Q: The target is a SnoaL-like domain-containing protein: MPATLSSAAPQTLKDYYRILESGIDSYQDGADLRPLLDDHLDFTGSLAGHLPDATDGFLGGVAGFIATVKQIEIIHDVHGTNSSAVLYTATMPGGPMTFAEFFTFDGGRIASLNLHYSGPEYIEKGGR

The starting minibinder is: MDEELEKLLKLLDDEPFREELKSAYKLFVENNDDEEDREKAKEIIKEFVKEVRRHERRRRRRR

A model of the two together, with the target as the first chain:
């Protein structure tokens, strides 16, 4: 079985990655993900760039990722009081690829989310 | 202080991508004053960069 987040991980992140791995049929337009995010999420993505106040945009955009990802394996993670960094592999239609994701938290909700990956590799491996 | 990180990030071809990673690390450090945690975050970036570079090299060479 692939590795999971360490015991130090906040519950918010455990729920976040569970949702990402649970497929598009369970996503319900982000109903379970929205309460994990600040109302004014600061988002940076490798293809999208930096988007302030991006909660709705992120909820819409991540649906493509959720629709393609079959499995997530956590490689390394580190968690502080209000910040986390996670290195993971997601199994894409064209094979596994590696992502780095950085979080800050406010009141237990994700306040900023920086998602890093190779855009060319993502497209090559069937990402949407 | 972040000179090691700068050298590592220069291994990536895409400047906006490098700047995004640098910004993410700066924000992590601003929200985490534990040196062990900061070193672990740098190790995550190092491993990430290695994986991206390995794929970039394979795309250029098929052997």

A: All structures and outcomes here are computed predictions, with nothing measured in a lab.

Q: What do the binder swaps Asn32His, Lys40Gly and Ala41Ile do?

A: In helix 3, Lys40 rests on target Val78, while Ala41 and loop residue Asn32 only graze the target. The trial ranks worse. The binder docks differently, with His32 on target Thr98 and His116, and Ile41 on Ala100, Phe102 and His116. Isoleucine may not fit the original arrangement.

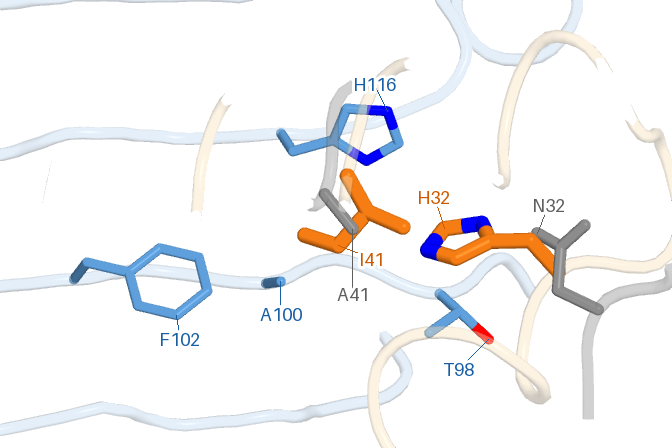
Ala41Ile and Asn32His (old gray, new orange) near target Thr98, Ala100, Phe102 and His116 (blue), with the old binder overlaid on the new pose. These views use one predicted model apiece and draw its polar contacts as dashes; the text goes by what most predictions agree on, which may be fewer bonds.

Q: What about Phe28Tyr, Asn32His and Glu51Asp?

A: Phe28, in helix 2, nestles among target Val78, Ser83, Ser84, Ala85 and Phe102; Glu51, in helix 3, meets Thr98. The calculation strongly disfavors this set. No reliable placement emerges, possibly because burying tyrosine's hydroxyl is costly.

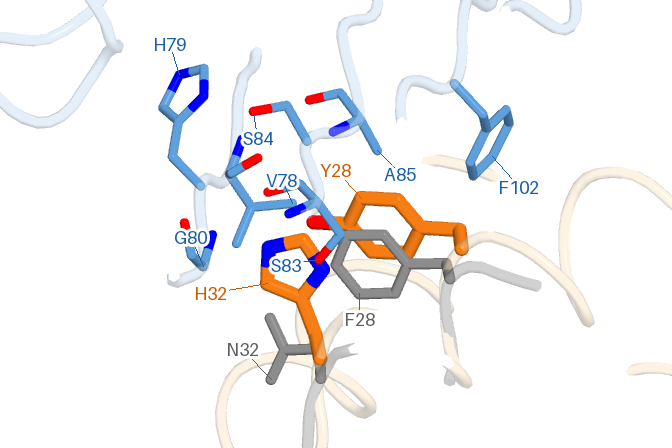
Phe28Tyr and Asn32His overlaid on the earlier pose, near target Ser83 and Phe102.

Q: And Phe17Asn with Glu51His?

A: Phe17, in helix 2, lies against target His116 and Tyr117. The pair is predicted to be harmless but no better, so the starting design stays. Asn17 hydrogen-bonds to target Ser46 and the Tyr117 backbone, perhaps offsetting the lost ring. His51 keeps the Thr98 contact.

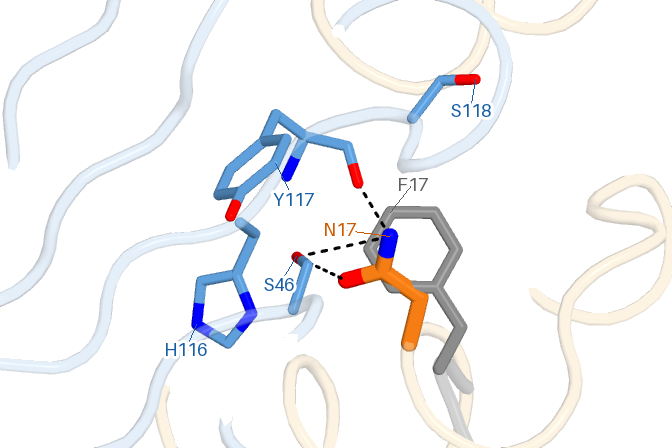
Phe17Asn beside target Ser46, His116 and Tyr117.

Q: How do Phe28Met and Ala41Ile fare?

A: Both positions face target Val78 and Ala85, Ala41 only marginally. Computed binding goes down sharply. Docking becomes uncertain; flexible methionine may replace a flat ring poorly, or isoleucine may crowd it.

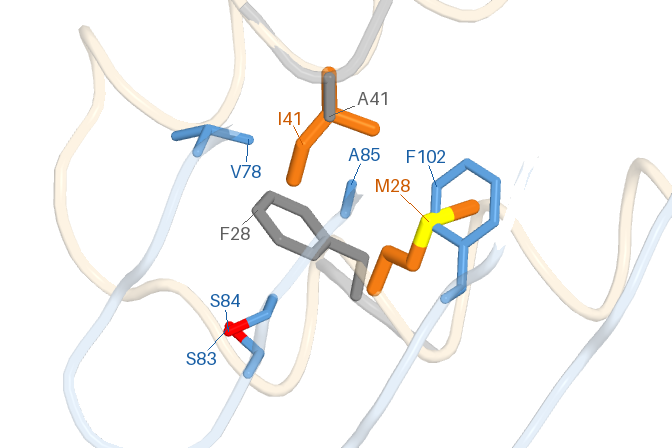
Phe28Met and Ala41Ile overlaid on the earlier pose, near target Val78 and Ala85.

Q: What of Asn32His with Ile44Met?

A: Ile44, in helix 3, spans the target's strands at His76, Asp77, Ala85, Val86 and Leu87. This ranks far worse, with no dependable pose. The strands may prefer a branched side chain, though Asn32His could also be responsible.

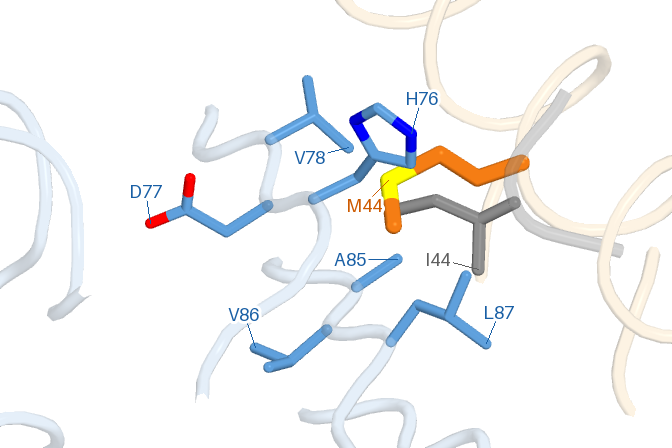
Ile44Met overlaid on the earlier pose, near target His76 and Leu87.

Q: And Glu47Ile with His55Val?

A: Along helix 3, Glu47 touches target Leu87, while His55 meets Glu121 and hydrogen-bonds to Glu124. The pair is favored by the calculation and joins the best design so far. Ile47 covers target His76 and Leu87; Val55 keeps Glu121 but loses the hydrogen bond. A nonpolar neighbor plausibly suits Leu87 better than a charge, though neither swap is tested alone.

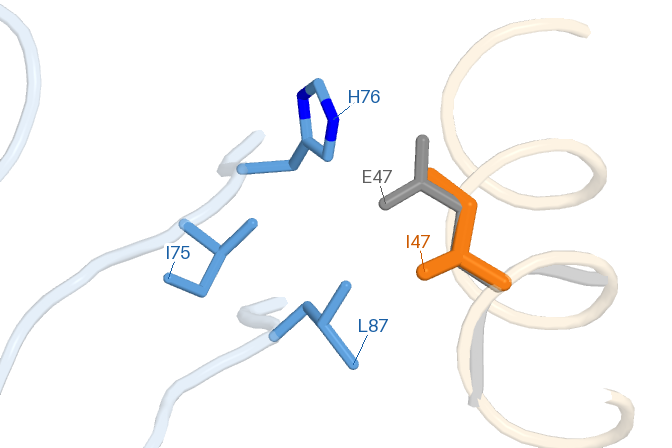
Glu47Ile beside target His76 and Leu87.

Q: What do Asp37Gln and Glu56Tyr do?

A: In helix 3, Asp37 touches target Val78, and Glu56 hydrogen-bonds to Ser118. The swaps are expected to hurt considerably. Gln37 gains a hydrogen bond to the target's His79 backbone, but Tyr56 finds no lasting partner and binder Phe28 leaves target Phe102, losses that probably outweigh the gain.

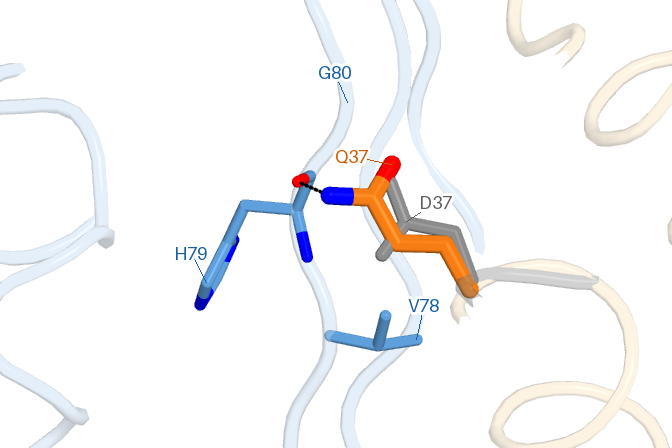
Asp37Gln beside target Val78 and His79.

Q: How about Phe28Leu, Ile47His and Phe48Gln?

A: Phe48, in helix 3, covers target Leu87, Thr98, Phe99, Ala100, His116 and Tyr117; Ile47 shares Leu87, and Phe28 meets Phe102. Predicted binding falls steeply. No convincing complex forms, perhaps because polar side chains now face a largely nonpolar patch.

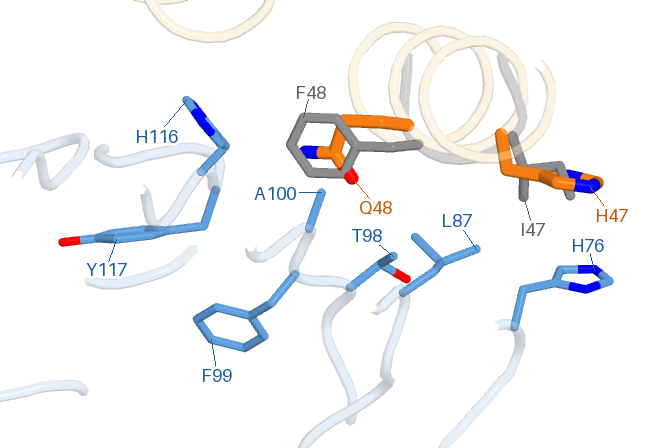
Phe48Gln and Ile47His overlaid on the earlier pose, near target Leu87 and Ala100.

Q: And Leu21Tyr, Asp37His and Ile47Val?

A: Leu21, in helix 2, leans on target His116, Asp37 on Val78, and Ile47 on His76 and Leu87. The trial is heavily disfavored. Its placement is unresolved, so crowding by tyrosine is only a guess.

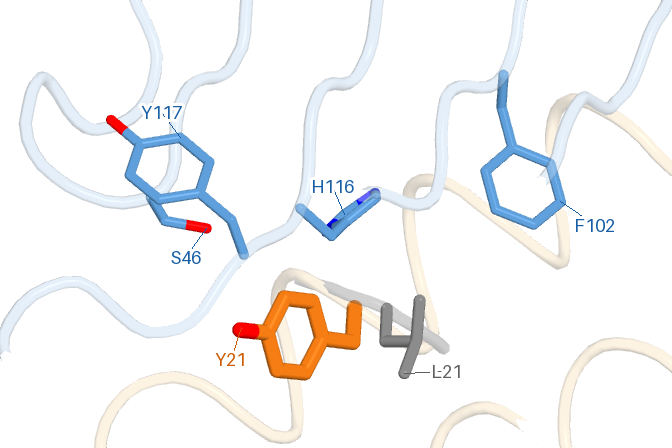
Leu21Tyr overlaid on the earlier pose, near target Phe102 and His116.

Q: What happens with Asp37Tyr, Ile44Tyr and Ile45Phe?

A: These helix 3 residues touch target Val78, the patch around Ala85, and Phe102, respectively. The result ranks much worse. The binder shifts: Tyr37 reaches target Ser83 through Ala85, Tyr44 leaves Ala85 through Leu87, and Phe45 keeps Phe102. The rings seem too bulky together.

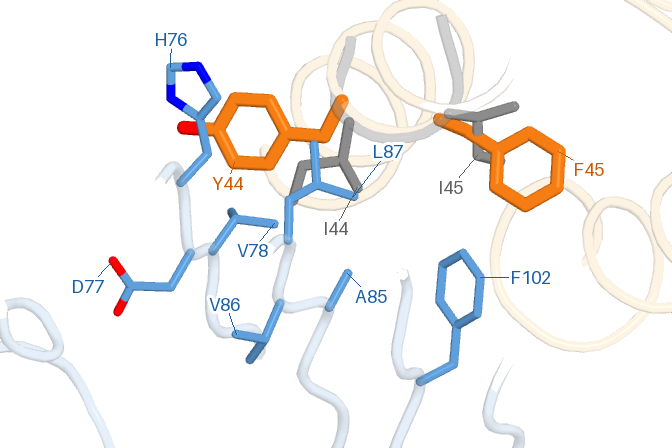
Ile44Tyr and Ile45Phe near target His76, Val78 and Phe102.

Q: And Glu51Phe with Arg59Val?

A: Glu51 touches target Thr98; Arg59, late in helix 3, rests on Pro120 and forms a salt bridge with Glu124. The pair is predicted to be very harmful. Phe51 retains its contact while Val59 disengages, suggesting that the arginine's reach and charge matter.

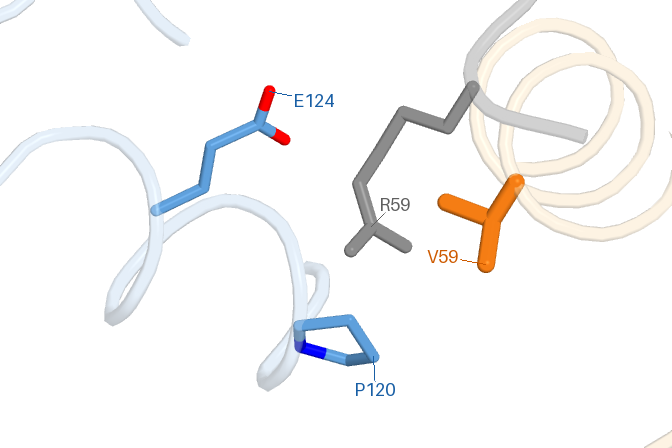
Arg59Val near target Pro120 and Glu124.

Q: What about Phe17Trp, Leu27His and Lys40Met?

A: Phe17 meets target Ser46, His116 and Tyr117; Leu27, in helix 2, meets Thr104; Lys40 meets Val78. Computed binding drops greatly. Trp17 moves to target Tyr117 and Ser118, and His27 hydrogen-bonds to Asp42. Binder Phe28 loses target Val78 and Ala85, so looser central packing may be the cost.

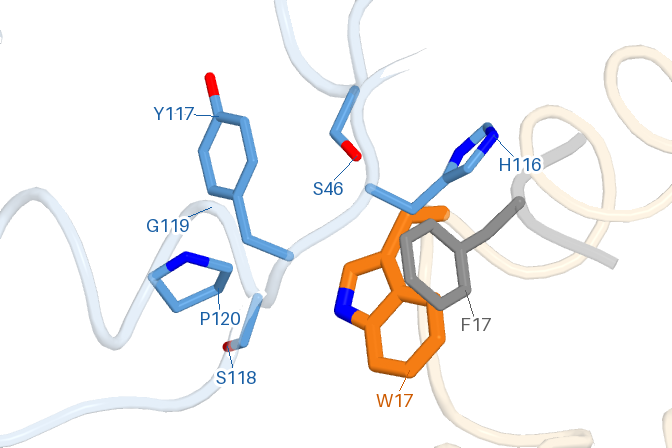
Phe17Trp beside target Tyr117 and Ser118.

Q: How do Phe17Tyr, Phe28Tyr and Arg59Met fare?

A: The original residues engage target Tyr117, the Val78 patch and Glu124, respectively. The calculation strongly disfavors the trio. Tyr17 only brushes the target, Tyr28 loses Val78 and Ala85, and Met59 touches Glu124 without a salt bridge. Any of these could contribute.

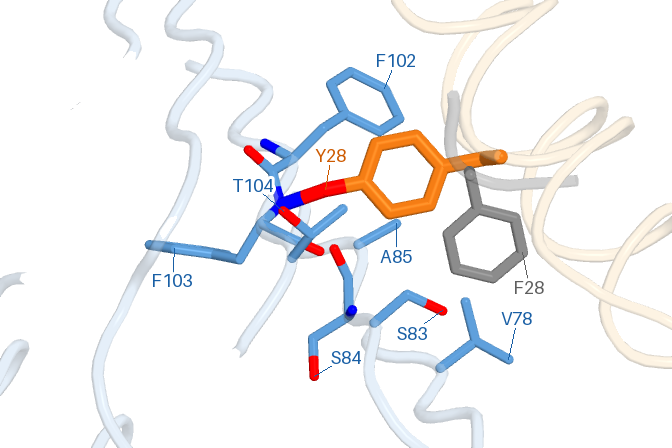
Phe28Tyr near target Val78, Ala85 and Phe102.

Q: And Glu20Ala with Leu21Phe?

A: In helix 2, Glu20 lies on target Thr44 and Leu21 on His116. This ranks far worse, without a trustworthy pose. As with tyrosine, a ring may be too large at binder position 21.

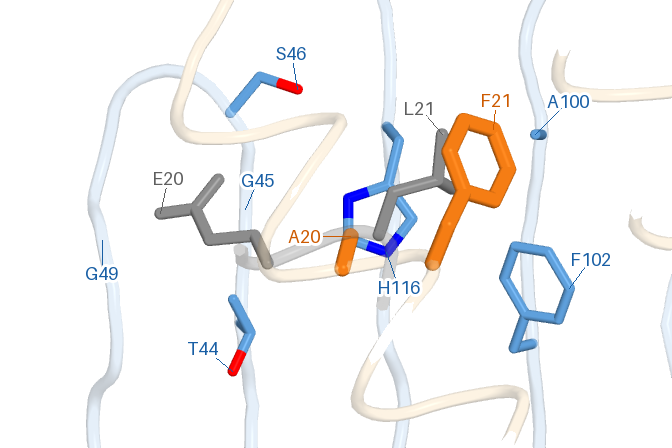
Glu20Ala and Leu21Phe overlaid on the earlier pose, near target Thr44 and His116.

Q: What of Glu3Pro, Lys40Glu and Phe48Ala?

A: Glu3, in helix 1, has no regular target partner; Lys40 touches Val78, and Phe48 covers the Ala100 patch. The set is expected to hurt badly. Docking is unreliable; alanine probably leaves a gap, and proline may disturb its helix.

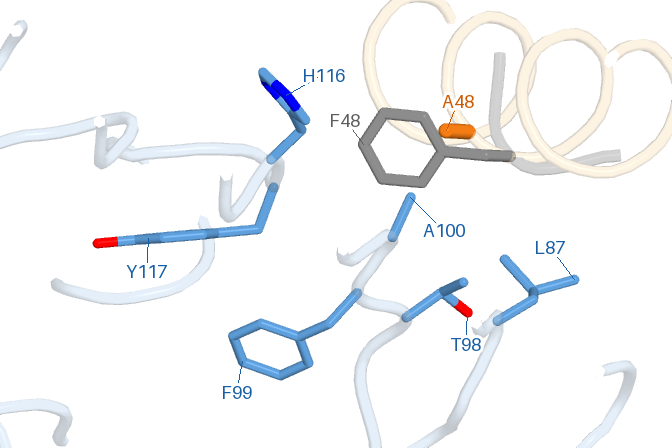
Phe48Ala overlaid on the earlier pose, near target Thr98 and Ala100.

Q: And Glu20His, Asn31Thr and Arg59His?

A: Glu20 contacts target Thr44, Asn31 in helix 2 makes a backbone hydrogen bond to Ser83, and Arg59 pairs with Glu124. Modelled binding goes far down. With no clear pose, contacts cannot explain why, though histidine is a poor substitute in a salt bridge.

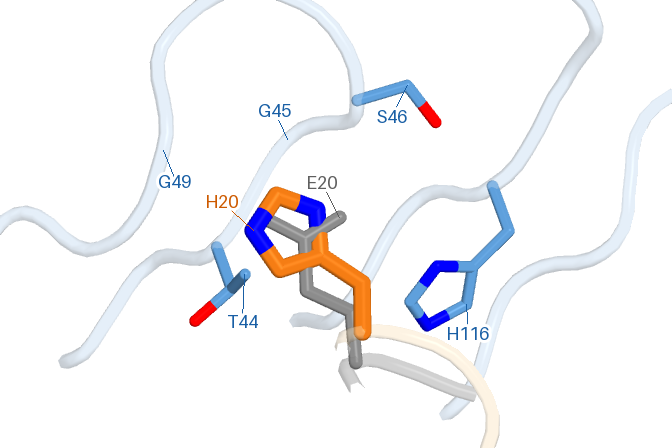
Glu20His overlaid on the earlier pose, near target Thr44.

Q: What do Phe17Val and Arg59Ala do?

A: Phe17 sits against target Ser46, His116 and Tyr117, and Arg59 against Pro120 and Glu124. The pair is predicted to be harmful. Val17 just skims the target and Ala59 has no persistent contact; both are probably too short.

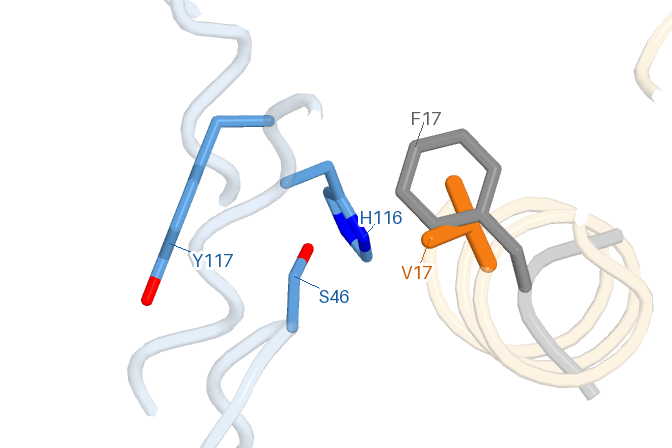
Phe17Val near target Ser46, His116 and Tyr117.

Q: How about Glu20Gln, Ala24Ser and Phe48Leu?

A: Ala24, in helix 2, faces target Phe102, Asn114 and His116; Glu20 meets Thr44, and Phe48 the Ala100 patch. This ranks better than the best design so far, and all three swaps are kept. Ser24 hydrogen-bonds to target Asn114 and His116, Gln20 keeps Thr44, and Leu48 still covers Thr98 through Ala100 and His116. The new bonds may supply the gain while leucine preserves enough packing, but no swap is isolated.

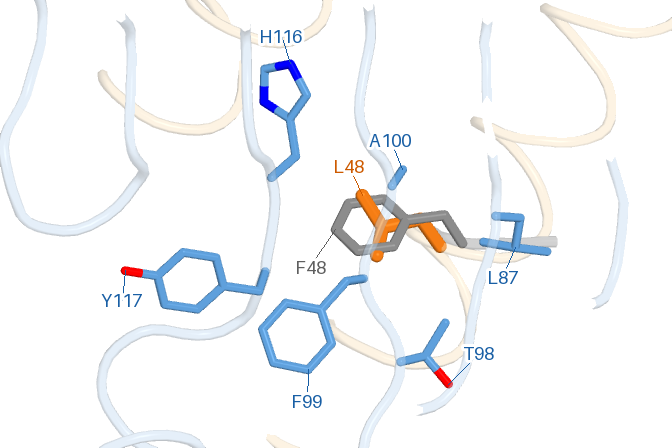
Phe48Leu beside target Thr98, Ala100 and His116.

Q: Which design is best overall?

A: The one carrying Glu20Gln, Ala24Ser, Glu47Ile, Phe48Leu and His55Val, which ranks far better than the start and has a confidently predicted interface: MDEELEKLLKLLDDEPFREQLKSSYKLFVENNDDEEDREKAKEIIKILVKEVRRVERRRRRRR

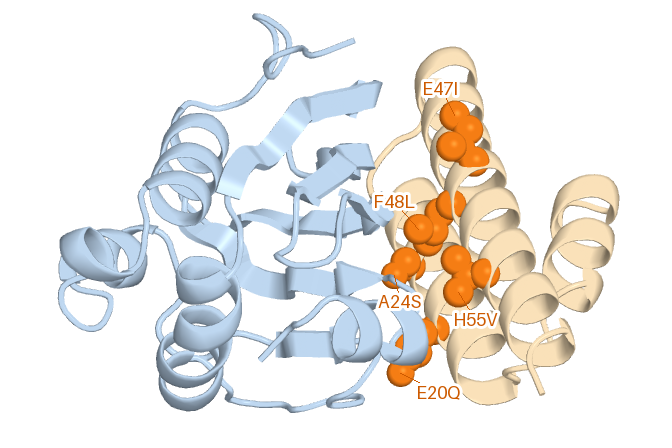
The final complex, with the target pale blue, the binder pale orange and changed side chains as orange spheres.

Q: What does this target want from a binder?

A: The predictions favor nonpolar packing from helices 2 and 3 across the target's strands: phenylalanine at binder position 28, and aliphatic side chains at Leu21, Ile44, Ile45, Ile47 and Leu48. They also favor a small hydrogen-bonding residue at 24, facing target Asn114 and His116, and arginine at 59, opposite target Glu124. Binder position 17 appears to accept phenylalanine or asparagine.

They disfavor combinations that replace Phe28 or Arg59, put rings at 21, 44 or 45, or make 48 tiny or polar. Because every trial combines swaps, these preferences remain inferences.